# Editing a minibinder against ribosomal protein uS11

The target was the small ribosomal subunit protein uS11 from Bacteria candidate phyla, with the sequence: MAKVVKKKKTIQEAAKAIISVHSSFNNTIITIADENGNNLAWSSAGSNGFKGTKKSTPYAAQITMKKALDNALAYNIKEAKVRVAGVGAGRESAVRAIGGTGIKVTNIKDITPVPHNGCRQKKTRRV

The starting design was an 84-residue minibinder: SIEEEKREQLKDLMEVLRFMLWDRREKGLEEILNMKFPLKYEGKFHYLTIKEQKEFLISKGFNAKDVEKEFSEALKEYEELLQQ

The predicted pose of the binder on its target:
Amino acid sequence: MAKVVKKKKTIQEAAKAIISVHSSFNNTIITIADENGNNLAWSSAGSNGFKGTKKSTPYAAQITMKKALDNALAYNIKEAKVRVAGVGAGRESAVRAIGGTGIKVTNIKDITPVPHNGCRQKKTRRV
Amino acid sequence: SIEEEKREQLKDLMEVLRFMLWDRREKGLEEILNMKFPLKYEGKFHYLTIKEQKEFLISKGFNAKDVEKEFSEALKEYEELLQQ
Repeated sequence: MAKVVKKKKTIQEAAKAIISVHSSFNNTIITIADENGNNLAWSSAGSNGFKGTKKSTPYAAQITMKKALDNALAYNIKEAKVRVAGVGAGRESAVRAIGGTGIKVTNIKDITPVPHNGCRQKKTRRV
Repeated sequence: SIEEEKREQLKDLMEVLRFMLWDRREKGLEEILNMKFPLKYEGKFHYLTIKEQKEFLISKGFNAKDVEKEFSEALKEYEELLQQ
């Protein structure tokens, strides 16, 4: 008998998650990760069919958050730390949308990038 | 056009990847290249390294030159973050 029986494991522990909101002038992106930094799921306003500047509206942000949480439903998230980056119009709406889901938000932190002199010229993700 | 739609889709996928990489700016390039990231395509998440994501997208009909350019730019952006 040379076969090794391998356990199949499809569910990661994610009772505590990190929900990251990137809200720019041209998109809203929601990522969900476990405590170890492994991304579990994500959603973006673009992936939900919003186009152009509508990707950064409060409504698009609300829909994007709902979809991201739906994409992570199997992980049975019970509580989350929320990290918010950027200054788009939808950032508050995205965070508020978590409140209707039963997930306990234990912390909200603004991690908007600090500007640095960079080799990038005016090439940015917003516009 | 189908080509224009794939370019828009590619740009959206890359924006998400850039954010995930930015969020891991403490790890370093070698670790990032060995990690798997969720690539969403046709309603499913594919957990793939960056190299595998390039190959996957090309296999799905994305323009190889566009794919290489976008991933190279995302990794360059990440490397610049590491220098901060």

The site centred on the target's strands, around Trp42, Ile29 and Thr31, with the loop residues Asn27 and Asn39 at its edges. The binder laid its first helix across this surface and brought two strands alongside target residues 39 to 42. All structures and binding effects described here were computed, and none was measured.

## Aspartate 23 to glutamate, phenylalanine 45 to threonine

The binder's helical Asp23 grazed the target's Ser20, Arg83 and Ile111, while Phe45, on the binder's second strand, rested against Ala41, Trp42 and Asn71. By the score, the double mutant was far inferior to the start. It had no reliable pose. Threonine may have been too short to cover the Trp42 patch, although either edit could have been responsible.

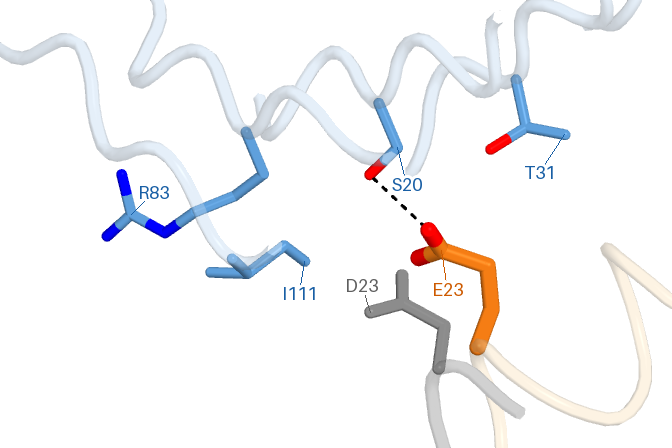
Aspartate 23 to glutamate beside target Ser20, Thr31, Arg83 and Ile111, with the old side chain in gray, the new one in orange and target residues in blue. Dashes in these pictures mark polar contacts in a single prediction; some don't hold up in repeat predictions, and the text doesn't count them.

## Aspartate 12 to asparagine, phenylalanine 45 to methionine

This mutant neutralised the binder's Asp12, which lightly touched target Asn27, Gly46 and Ser47, and put a flexible chain in place of the Phe45 ring beside Trp42. It too scored as far inferior, and could not be placed with confidence. Both the lost charge and the lost ring were plausible causes.

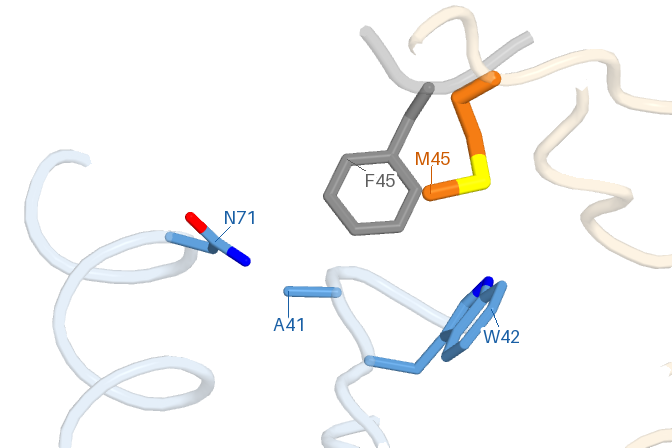
Phenylalanine 45 to methionine, with target Ala41, Trp42 and Asn71.

## Valine 16 to phenylalanine, tryptophan 22 to isoleucine

In the binder's first helix, Val16 sat against target Ile29 and Trp42, and Trp22 lay on Ile111 and Pro113. The score judged this pair of edits far inferior. No dependable complex emerged, perhaps because one edit crowded a tight space while the other removed a broad hydrophobic surface.

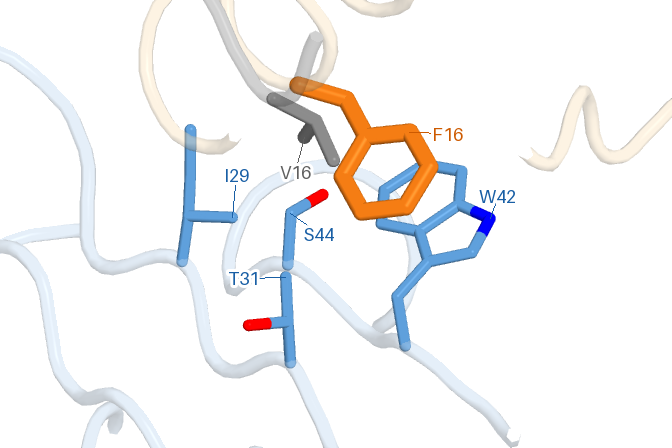
Valine 16 to phenylalanine among target Ile29, Thr31, Trp42 and Ser44.

## Lysine 40 to glutamine

Lys40, on the binder's first strand, leaned on target Trp42. The glutamine mutant was superior by the score and became the current lead. Gln40 kept that contact, while the binder's Glu15 no longer touched Ile29. The contacts did not explain the gain, but shedding a positive charge may have suited a basic target with Lys67 nearby.

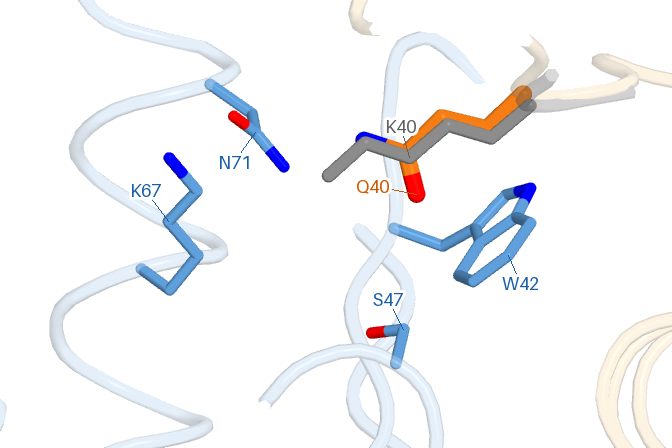
Lysine 40 to glutamine, with target Trp42, Ser47, Lys67 and Asn71.

## Aspartate 12 to asparagine, aspartate 23 to leucine, glutamate 26 to glycine

In the current lead, Asp12 touched target Gly46, Asp23 formed a salt bridge with Arg83, and the loop residue Glu26 had no lasting target contact. Replacing all three gave a mutant far inferior by the score. Its placement was uncertain. Removing three acids at once may have weakened the predicted attraction to the basic target.

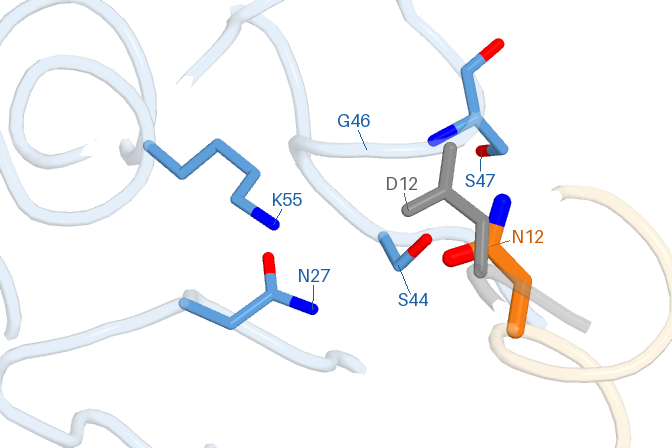
Aspartate 12 to asparagine near target Asn27, Ser44, Gly46, Ser47 and Lys55.

## Phenylalanine 45 to methionine

Here the binder's Phe45, which spanned target Ala41, Trp42 and Asn71, was edited alone. The score fell far below that of the current lead. Met45 retained only Trp42, although the binder's Glu15 regained Ile29. With these neighbouring residues, methionine apparently could not cover the surface that the ring had.

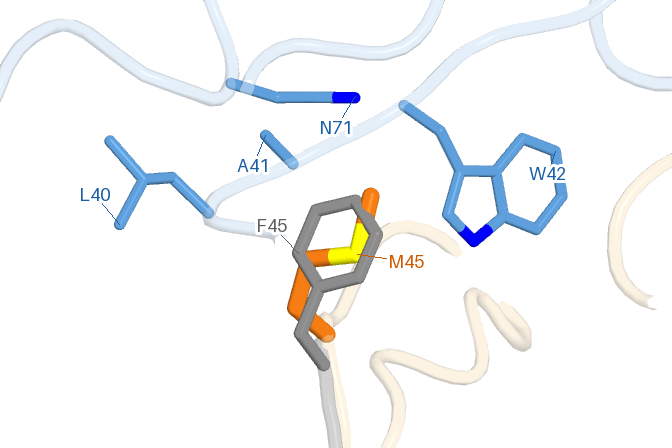
Phenylalanine 45 to methionine against target Leu40, Ala41, Trp42 and Asn71.

## Valine 16 to alanine

This edit shortened the binder side chain that lay between target Ile29 and Trp42. The mutant was inferior by the score. Ala16 reached only Trp42, and the binder's Phe19 lost Ser20 and Thr31, while its Met20 gained Thr31 and Trp42 and its Arg24 settled against Gly37. The helix seemed to have shifted, at a net cost in this background.

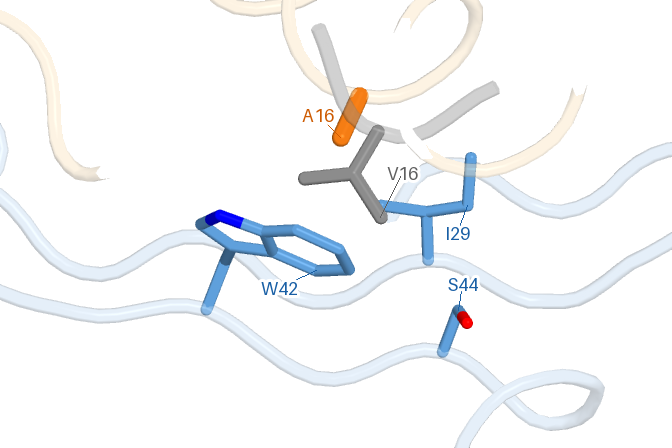
Valine 16 to alanine, with target Ile29, Trp42 and Ser44.

## Glutamate 15 to glutamine

The binder's Glu15 made a hydrogen bond to target Asn27. Its amide counterpart was about level with the current lead by the score and was not carried forward. Gln15 made the same bond, suggesting that hydrogen bonding mattered more here than charge.

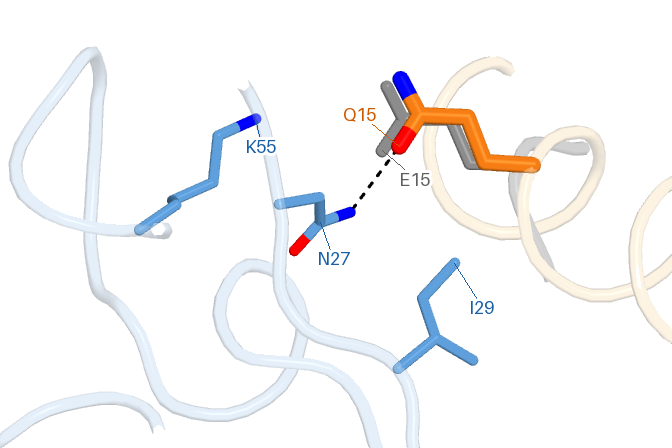
Glutamate 15 to glutamine beside target Asn27, Ile29 and Lys55.

## Glutamate 15 to phenylalanine

The same partner of target Asn27 was next replaced by an aromatic ring. This mutant proved far inferior by the score and lacked a credible pose. Unlike glutamine, phenylalanine could offer no side-chain hydrogen bond, and it was probably too bulky for this polar edge.

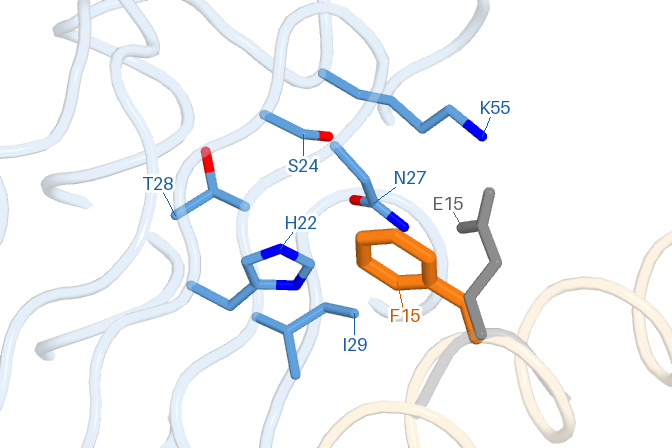
Glutamate 15 to phenylalanine, overlaid on the earlier design's pose, with target His22, Ser24, Asn27, Thr28, Ile29 and Lys55.

## Leucine 13 to asparagine, aspartate 23 to leucine

Both positions lay in the binder's first helix, Leu13 against target Trp42 and Asp23 paired with Arg83. The score rated the mutant superior, making it the current lead. Asn13 still touched Trp42, Leu23 rested on Ser20, and the binder's Met20 gained Thr31 and Trp42. Closer packing may have outweighed the lost salt bridge, though neither edit could be credited alone. Leu23 was evidently tolerable, so its earlier showing probably depended on the accompanying edits.

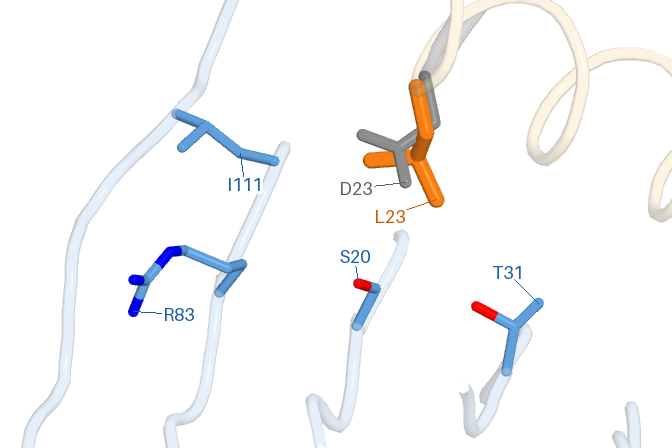
Aspartate 23 to leucine, with target Ser20, Thr31, Arg83 and Ile111.

## Glutamate 15 to tyrosine, arginine 24 to threonine, glutamine 40 to leucine

The binder's Glu15 was hydrogen bonded to target Asn27, and its Arg24 to Asn39 and the Gly37 backbone, while Gln40 lay on Trp42. The triple mutant was far inferior by the score. No trustworthy pose was found. A ring at position 15 had already fared badly alone, and threonine was probably too short to replace arginine's bonds.

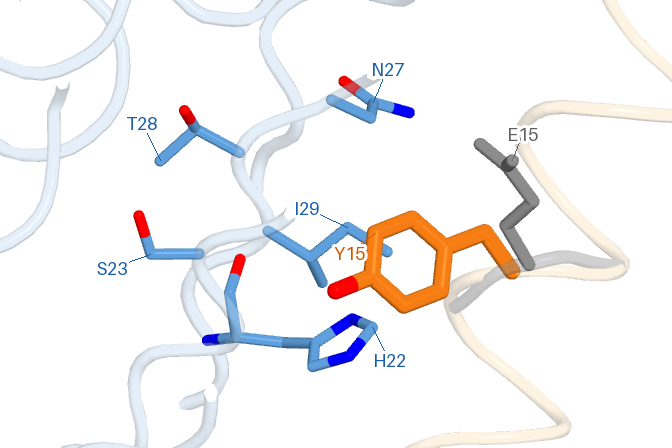
Glutamate 15 to tyrosine, overlaid on the earlier design's pose, with target His22, Ser23, Asn27, Thr28 and Ile29.

## Aspartate 12 to serine, glutamate 15 to histidine, valine 16 to tryptophan

These edits covered one turn of the binder's helix. Asp12 touched target Gly46 and bonded to the Ser47 backbone, Glu15 bonded to Asn27, and Val16 met Ile29 and Trp42. By the score the result was far inferior, and its docking remained unresolved. Tryptophan probably overfilled position 16, but the other edits may also have contributed.

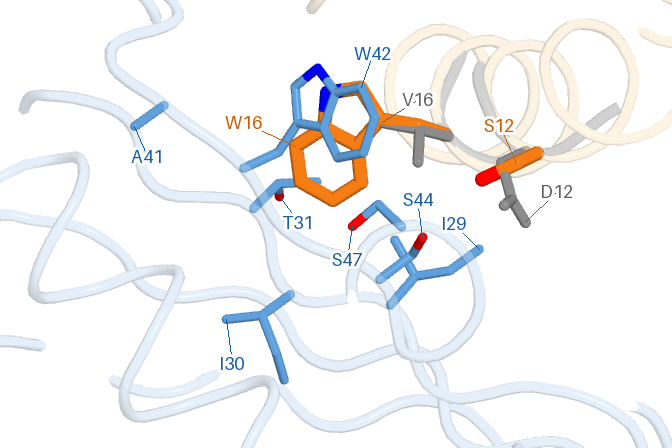
Valine 16 to tryptophan and aspartate 12 to serine, overlaid on the earlier design's pose, with target Ile29, Ile30, Thr31, Ala41, Trp42, Ser44 and Ser47.

## Glutamate 15 to valine, valine 16 to glutamate, tyrosine 47 to alanine

This mutant exchanged the binder residues facing target Asn27 and the Ile29–Trp42 patch, and truncated Tyr47, which bonded to the target's Leu40 backbone. It ranked as far inferior by the score, without a convincing pose. Likely liabilities were a charge pressed against a hydrophobic surface and the removal of two hydrogen-bonding side chains.

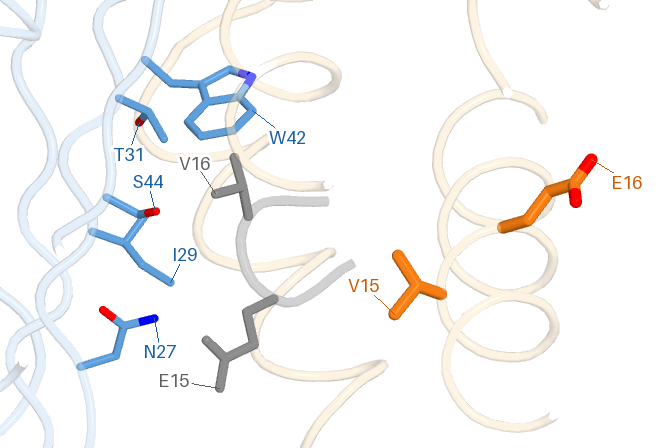
Valine 16 to glutamate and glutamate 15 to valine, overlaid on the earlier design's pose, with target Asn27, Ile29, Thr31, Trp42 and Ser44.

## Valine 16 to alanine, phenylalanine 45 to methionine, tyrosine 47 to glutamine

In the current lead, Val16 contacted target Ile29 and Trp42, Phe45 covered Ala41, Trp42 and Asn71, and Tyr47 bonded to the Leu40 backbone. Together the edits were superior by the score, and this mutant became the current lead.

Ala16 touched only Trp42, but Met45 now reached all three of phenylalanine's partners, and Gln47 bonded to the backbones of both Asn39 and Leu40. The binder's Lys36 gained a backbone hydrogen bond to Asn39, its Phe37 met Asn39 and its Pro38 met Leu40, while Met20 left Trp42. Ala16 and Met45 had each been inferior alone in an earlier lead. The smaller side chains may jointly have let the binder's strands settle closer, although Gln47 was never tested separately.

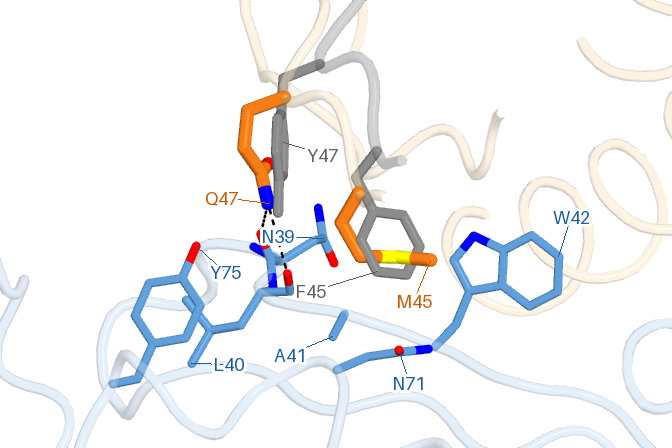
Phenylalanine 45 to methionine and tyrosine 47 to glutamine, with target Asn39, Leu40, Ala41, Trp42, Asn71 and Tyr75.

## Asparagine 13 to leucine, methionine 45 to phenylalanine, glutamine 47 to tyrosine

Three binder positions reverted to their starting residues: Asn13 beside target Trp42, Met45 on Ala41, Trp42 and Asn71, and Gln47 at the Asn39–Leu40 backbone. The score placed the mutant far below the current lead. Leu13 and Phe45 kept the same partners. Tyr47 held Leu40 and bonded to Tyr75 but missed Asn39, and the binder's Pro38 lost Leu40 and Ala41. New contacts from the binder's Met20 to Trp42 and Gln84 to His116 did not compensate, perhaps because the two rings held the strands away.

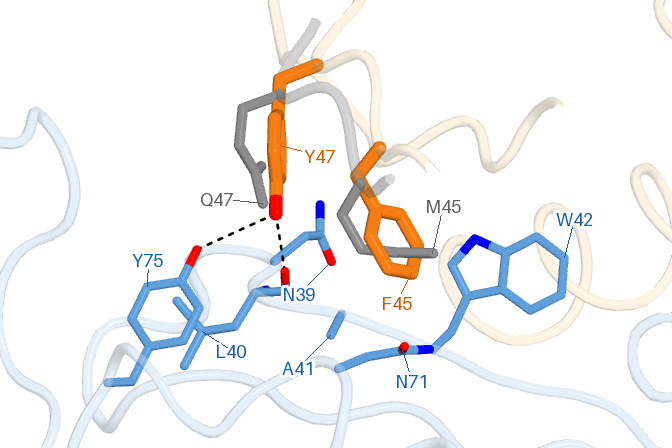
Methionine 45 to phenylalanine and glutamine 47 to tyrosine, with target Asn39, Leu40, Ala41, Trp42, Asn71 and Tyr75.

## Leucine 23 to phenylalanine, methionine 35 to leucine, methionine 45 to phenylalanine

The binder's Leu23 rested on target Ser20, its loop residue Met35 brushed Gly37 and Asn39, and Met45 covered the Trp42 patch. This combination was far inferior by the score. Phe23 added Ile111, Phe45 kept methionine's partners and Gln40 bonded to the Trp42 backbone, but Leu35 made no stable contact. The binder's Arg24, Lys36 and Phe37 all lost their interactions with Asn39, a likely cause that could not be traced to one edit.

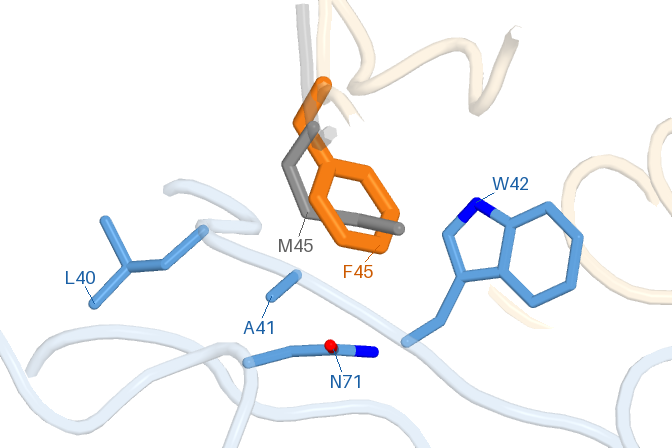
Methionine 45 to phenylalanine beside target Leu40, Ala41, Trp42 and Asn71.

## The resulting design

The best design carried Asn13, Ala16, Leu23, Gln40, Met45 and Gln47. It was far superior to the start by the score, and its interface was predicted with confidence.

Its sequence was: SIEEEKREQLKDNMEALRFMLWLRREKGLEEILNMKFPLQYEGKMHQLTIKEQKEFLISKGFNAKDVEKEFSEALKEYEELLQQ

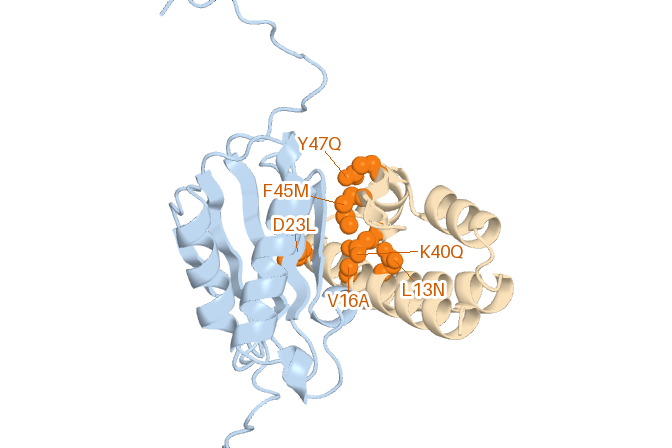
The whole final complex, with the target in pale blue, the binder in pale orange and side chains that differ from the start as orange spheres.

## What the target wanted from a binder

The predictions favored close packing around target Trp42, supplied by the binder's Asn13, Ala16, Pro38, Gln40 and Met45. Position 16 suited a small hydrophobic residue, and position 40 did better with glutamine than lysine. Position 45 needed to span Ala41, Trp42 and Asn71, which phenylalanine did alongside Val16 and Tyr47, and methionine did alongside Ala16 and Gln47.

Along the binder's helix, Phe19, Met20, Trp22 and Leu23 provided hydrophobic cover from target Thr31 and Ser20 to Ile111 and Pro113. At the edges, the predictions favored glutamate or glutamine at position 15 for target Asn27, and a network around target Asn39 from the binder's Arg24, Lys36, Phe37 and Gln47.

They disfavored phenylalanine at position 15. On the weaker evidence of combined edits, they also argued against bulk or charge at position 16, replacing Asp12, and trading the Asn39 network for contacts elsewhere.